User: The site on this ABM domain-containing protein from Chloroflexota mixes acidic side chains with nonpolar ones and exposed loop backbone. How can a binder cover the greasy parts without leaving polar groups stranded?

Target: MSAREEAAMYVSILTGRVAKENWVPLERSFEKEVTKRPPKGLMDSYLVQSEDDPASWQVVSIWATKAEFKDFEKTEQANVFVELLCDGGTVPNRLGYVTVGRYERV

Starting minibinder: HMTPAEQVAEDARQYLRKLRILPLVRAELRELEAAGEEGSDEYRFVRDFEAHVHRQLRRLRRRKRFVAAGLPPPNDQ

Here is the predicted structure of the unmutated complex.
């Protein structure tokens, strides 16, 4: 079995721009939709803001399987984040990655 | 905890937001079409998001009609 088969988790990254007046609403939506209502198969999720470009935000999510991510992508819950990340005038960029290596602190 | 007046104001904000988003989504679809990417996962993602925005606009227009008629708006998605 290859190392890629052992690291089958899937990473999704949504990147978009958010005006300052919507930073707090975005943070609260993440708490509501991810922290309090975690989707099935979500292992970790990070709402991050660029240090060099504070209007640039990402939702980085680690999924147990690609299939569970694809199921989530079909939901209205997923669309909340896509809408919030349209605030800066473009559709957010969505990227997906197969995990090929990882470290986890014990 | 939201009053009826606050709900009407929130619906109006959401409606204007969706109206602002829709041309952005259409522009992205046109760019992907021009690049020959209609079969891509990215195109499907954006097209599915467009469908979501249209569903939300229909929901919000329906809610507005109920409020205008003096009726409680439906709590649908």
């Amino acid at each position: 079995m290859s190392a890629r088969e052992e690291a089958a988790m899937y990473v999704s990254i949504l990147t978009g721009r958010v005006a300052k007046e919507n930073w707090v609403p975005l943070e609260r939506s993440f708490e509501k939709e991810v922290t309090k209502r975690p989707p099935k198969g979500l292992m970790d999720s990070y709402l991050v803001q660029s240090e060099d470009d504070p209007a640039s935000w990402q939702v980085v999510s680690i999924w147990a399987t690609k299939a569970e991510f694809k199921d989530f992508e079909k939901t209205e819950q997923a669309n909340v984040f896509v809408e919030l990340l349209c605030d800066g005038g473009t559709v957010p960029n969505r990227l997906g990655y197969v995990t090929v290596g990882r470290y986890e602190r014990v | 905890h939201m009053t009826p007046a606050e709900q009407v104001a929130e619906d109006a904000r959401q409606y204007l937001r969706k109206l602002r988003i829709l041309p952005l989504v259409r522009a992205e679809l046109r760019e992907l079409e021009a690049a020959g990417e209609e079969g891509s996962d990215e195109y499907r993602f954006v097209r599915d998001f467009e469908a979501h925005v249209h569903r939300q606009l229909r929901r919000l227009r329906r809610r507005k009609r109920f409020v205008a008629a003096g009726l409680p708006p439906p709590n649908d998605q």

Model: All structures and binding outcomes here are computer predictions, not measurements. The binder starts with two helices against the site. On the first, K18 pairs with target E83, while I21, L24, V25 and E28 lie along the stretch from target E83 to V91. On the second, F45 and F49 cover target V82, and H52 hydrogen-bonds to target E76, N79 and E83.

User: What do the binder edits K18→H and E42→R do?

Model: Predicted affinity rises, and this becomes the working design. H18 trades the salt bridge to target E83 for a hydrogen bond. On helix 2, E42 only grazed target R94, whereas R42 hydrogen-bonds to the backbone of target V91 and P92. Together the edits apparently outweigh losing the salt bridges from binder D41 to target K70 and R94.

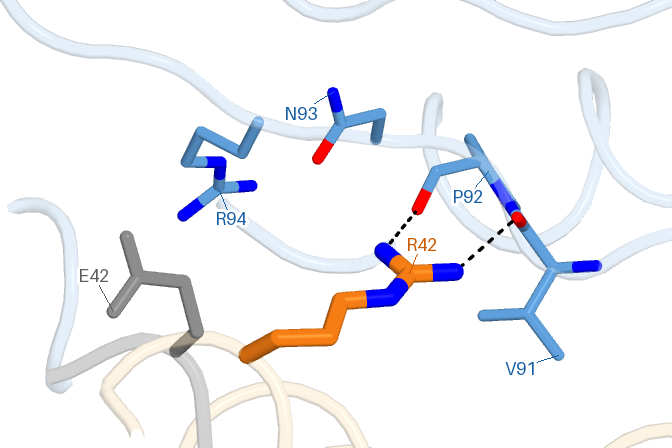
E42→R beside target V91, P92 and R94, with the old side chain gray, the new one orange and target residues blue. Only one of the repeated predictions is pictured each time, with dashes for its possible hydrogen bonds; the description keeps to bonds found in a majority of the models.

User: And L24→F with R55→Q?

Model: Predicted affinity falls, so neither is kept. F24 rests on target G89 just as leucine did, while Q55 on helix 2 gives up a salt bridge to target E76, the likelier cost.

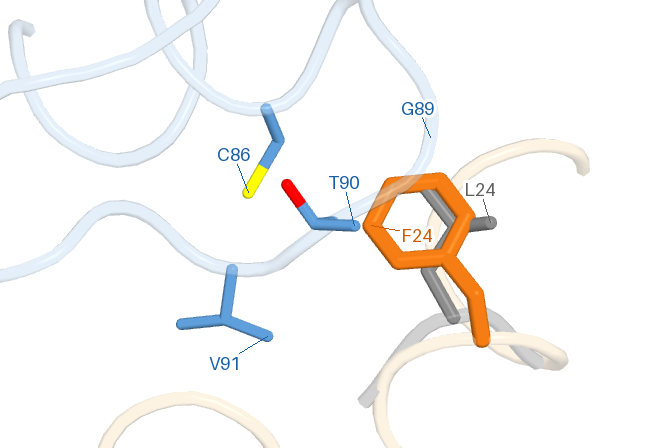
L24→F near target G89, T90 and V91.

User: How about H18→F and L24→E?

Model: They are predicted to be very damaging. F18 still meets target E83 but cannot hydrogen-bond to it. E24 largely lets go of target G89 and brings negative charge toward an already acidic site.

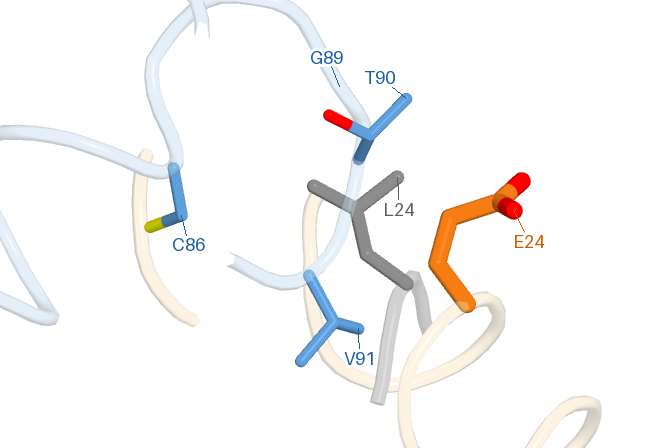
L24→E near target G89, T90 and V91.

User: What about R55→K with Q56→N?

Model: Both are predicted to be tolerated, with no clear gain, so the working design stands. Lysine preserves the salt bridge to target E76. N56 hydrogen-bonds to target E83, which glutamine only brushed, without evident benefit.

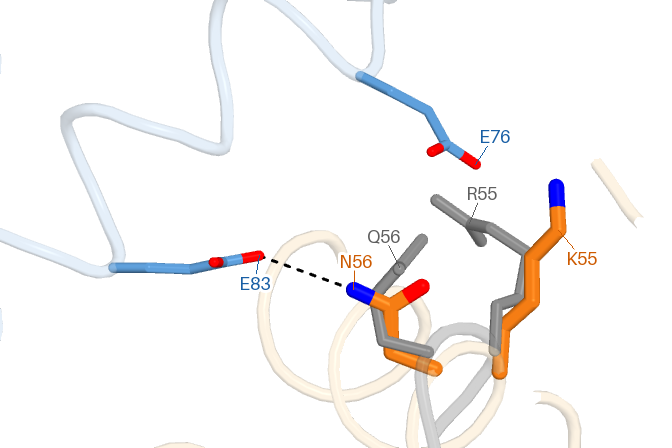
Q56→N and R55→K with target E76 and E83.

User: R17→E and I21→N?

Model: Predicted affinity falls sharply. E17 loses arginine's faint contact with target E83 and L84, perhaps through charge repulsion. Polar N21 keeps target C86 but leaves E83, and binder H18 loses its hydrogen bond there too.

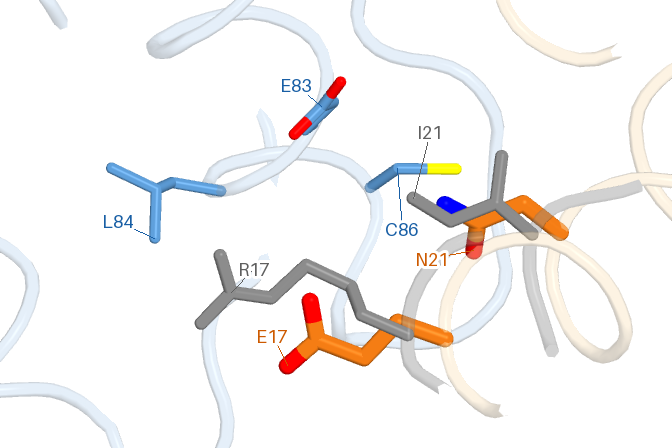
I21→N and R17→E with target E83, L84 and C86.

User: What happens with E28→V and F45→Y?

Model: This design is lower in predicted affinity. V28 sits more closely on target V91, and Y45 keeps the ring's packing while hydrogen-bonding to the backbone of target P92. These added contacts do not explain the decline.

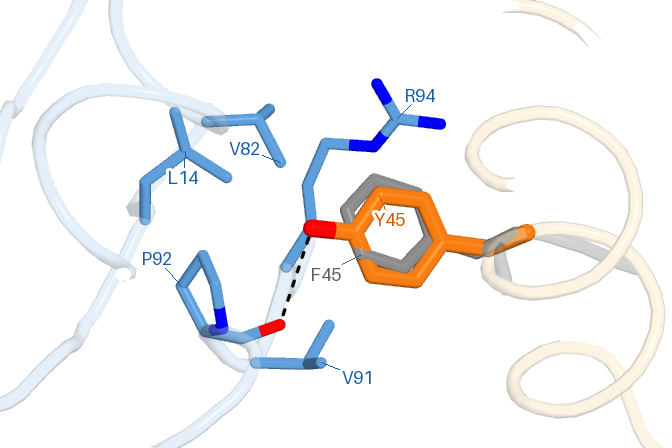
F45→Y among target V82, P92 and R94.

User: And R17→H with R55→K?

Model: Predicted affinity falls a long way, although H17 gains a hydrogen bond to the backbone of target E83. This time K55 scarcely reaches target E76, and binder H52 loses its bond to target N79. Since K55 is tolerated alongside N56, H17 or the combination may be responsible.

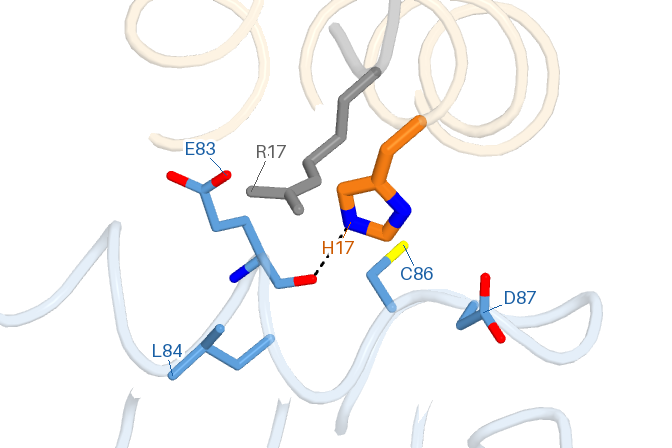
R17→H beside target E83 and D87.

User: How do E28→A and F49→H fare?

Model: The pair is predicted to be severely damaging. A28 settles against target V91 and H49 hydrogen-bonds to target N79, but the smaller, more polar ring leaves target E83 and C86. That bond seems a poor substitute for phenylalanine's broad coverage.

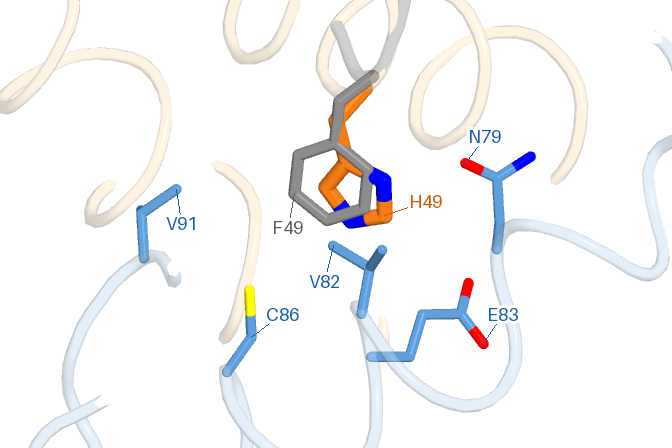
F49→H among target N79, V82, E83 and C86.

User: I21→T together with R42→L?

Model: Predicted affinity falls steeply, and the binder cannot be placed reliably, so its new contacts are unknown. Chemically, threonine offers target C86 less nonpolar surface, and leucine cannot make arginine's hydrogen bonds to the target loop.

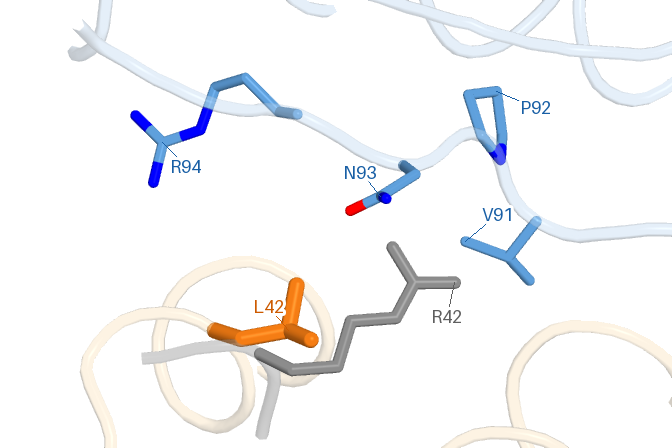
R42→L with target V91, P92 and N93.

User: What of L24→E and F49→W?

Model: These are also predicted to be highly damaging, leaving no trustworthy arrangement to inspect. A charge replacing the leucine on target G89, or a bulkier ring over target V82, could upset the fit.

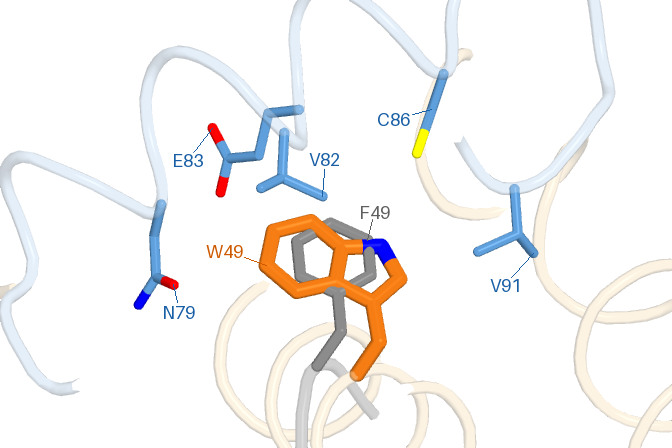
F49→W with target N79, V82, E83 and C86.

User: And R42→A with Q56→F?

Model: Predicted affinity falls. Alanine gives up the bonds to the backbone of target V91 and P92. F56 finds no lasting partner where glutamine skimmed target E76 and E83, so its ring appears to offer no compensation.

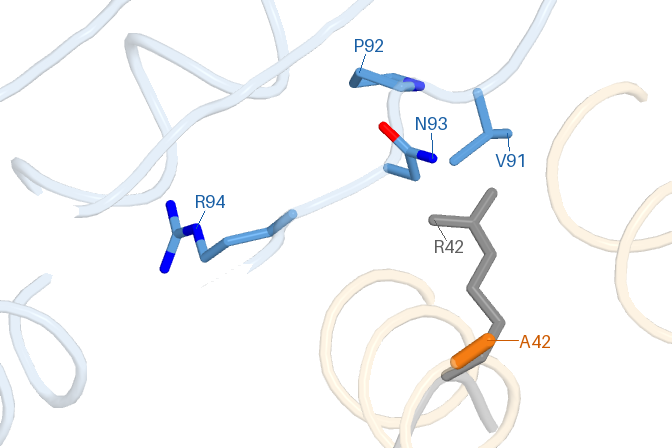
R42→A beside target V91 and P92.

User: What do I21→V and F49→W give?

Model: A large fall in predicted affinity. W49 meets the same target residues as phenylalanine, but the shorter V21 hardly reaches target C86, and binder H18 comes away from target E83. Either change in size could be loosening helix 1.

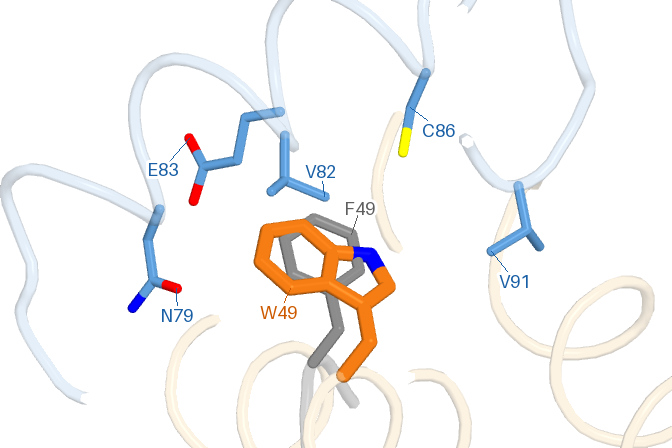
F49→W among target N79, V82, E83 and C86.

User: R17→W and I21→M?

Model: They are predicted to be strongly damaging. W17 spreads over target E83 and C86, while M21 retains only C86 and binder H18 stops packing against target E83. The big ring may displace neighbours that fit better.

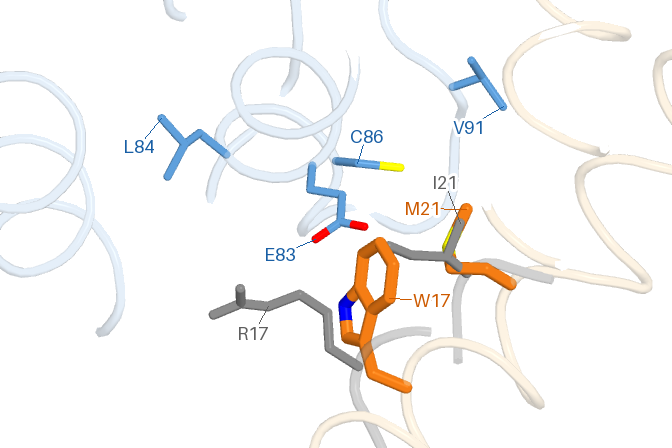
R17→W and I21→M near target E83, L84 and C86.

User: How about I21→V with V25→M?

Model: Predicted affinity falls here as well. Both new side chains lean on target V91, but position 21 loses target E83 and binder H52 loses its bond to target N79. More loop contact apparently cannot offset a looser hold on the target helix.

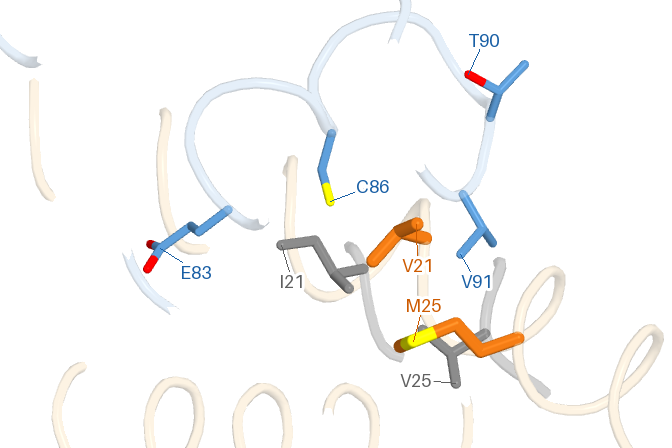
I21→V and V25→M with target E83, C86 and V91.

User: And R17→Q with F45→D?

Model: The combination is predicted to be damaging. Q17, like arginine, only skims target E83. D45 abandons the ring's packing on target V82 and R94, the probable cost, and forms no salt bridge with R94 in return.

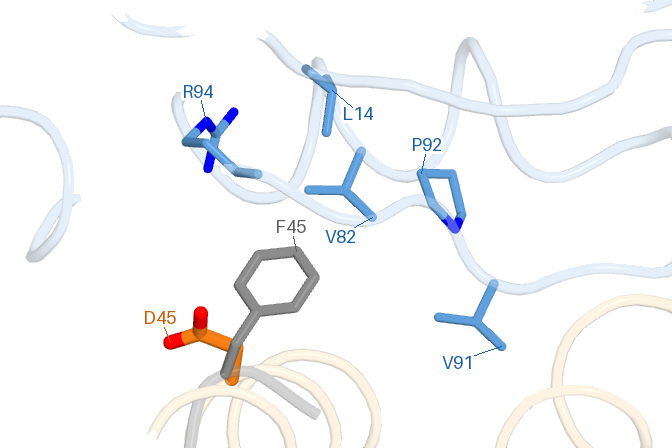
F45→D among target L14, V82 and R94.

User: What about I21→G and R42→K?

Model: Predicted affinity falls heavily. Glycine removes the side chain that covered target E83 and C86, and binder F49 also loses C86. Lysine keeps the positive charge but misses arginine's backbone bonds, merely grazing target N93.

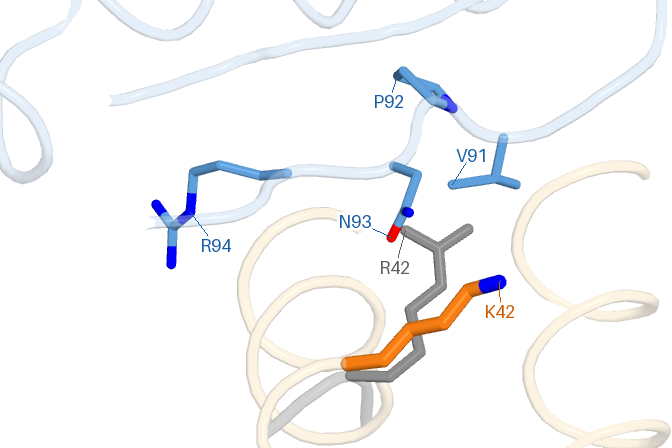
R42→K near target V91, P92 and N93.

User: How do E28→R and F66→K fare?

Model: Predicted affinity rises, and both join H18 and R42 in the working design. E28 only brushed target V91, whereas R28 lies against it and hydrogen-bonds to target N93. Binder R17 gains salt bridges to target E83 and D87, though R42 loses its backbone bonds. Position 66 on helix 2 stays off the target, so R28 is the likelier contributor, but both edits make the binder more positive, which may suit this acidic site.

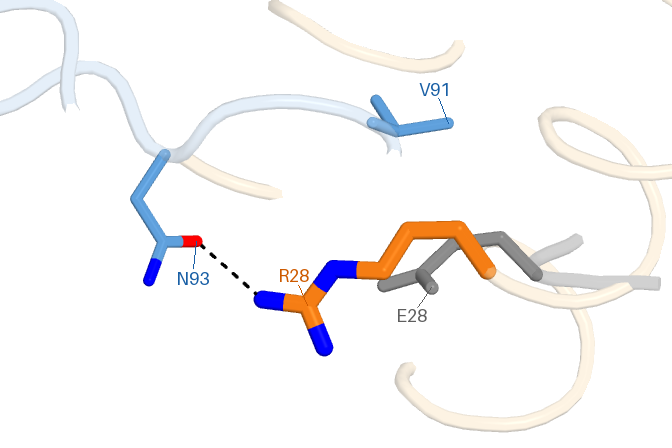
E28→R beside target V91 and N93.

User: And H18→N with F49→I?

Model: They are predicted to be very damaging, and neither is kept. The shorter N18 loses the hydrogen bond to target E83. I49 holds target V82 and reaches P92 but leaves N79, E83 and C86, suggesting that being nonpolar is not enough here.

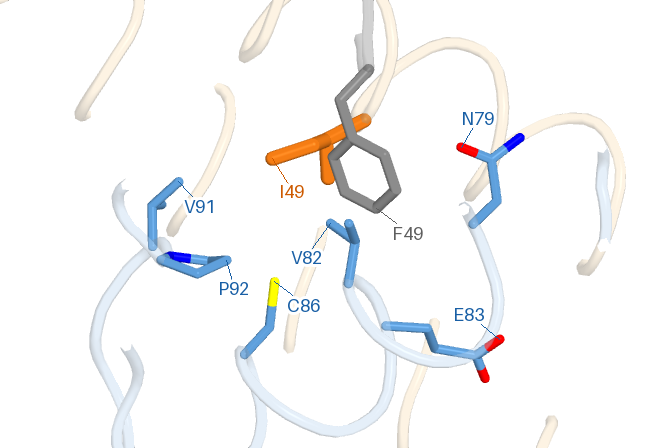
F49→I among target N79, V82, E83, C86 and P92.

User: Which design is best overall, and what does this target want?

Model: The design carrying K18→H, E28→R, E42→R and F66→K, whose predicted affinity is far above that of the start: HMTPAEQVAEDARQYLRHLRILPLVRARLRELEAAGEEGSDRYRFVRDFEAHVHRQLRRLRRRKRKVAAGLPPPNDQ

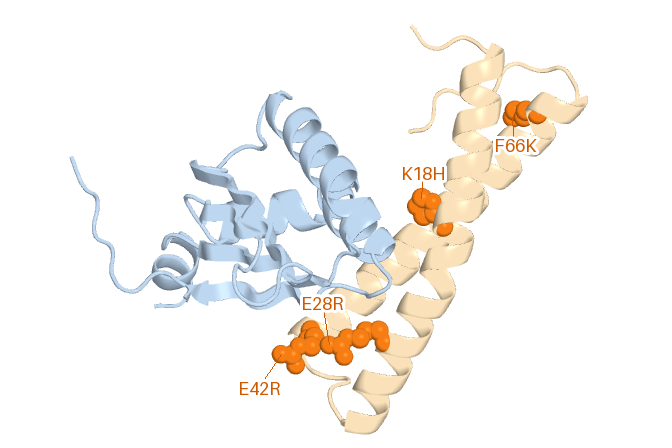
The final complex, with the target pale blue, the binder pale orange and side chains changed from the start as orange spheres.

The predictions favor a closely fitted nonpolar core: isoleucine at binder position 21 against target E83 and C86, phenylalanines at 45 and 49 around target V82, and L24, V25 and V46 along the target loop at G89 and V91.

Around that core they favor hydrogen-bond donors and positive charges. Binder H18 and H52 engage target E83, R17 pairs with target E83 and D87, R55 pairs with target E76, and R28 reaches target N93. Arginine is also retained at 42, although its backbone bonds appear dispensable in the final design.

Designs that resize I21 or F49, put acids at 17, 24 or 45, or remove the hydrogen bond at 18 or the charge at 55 all fare worse in the predictions. Because the edits come in pairs, each single-position preference remains an inference.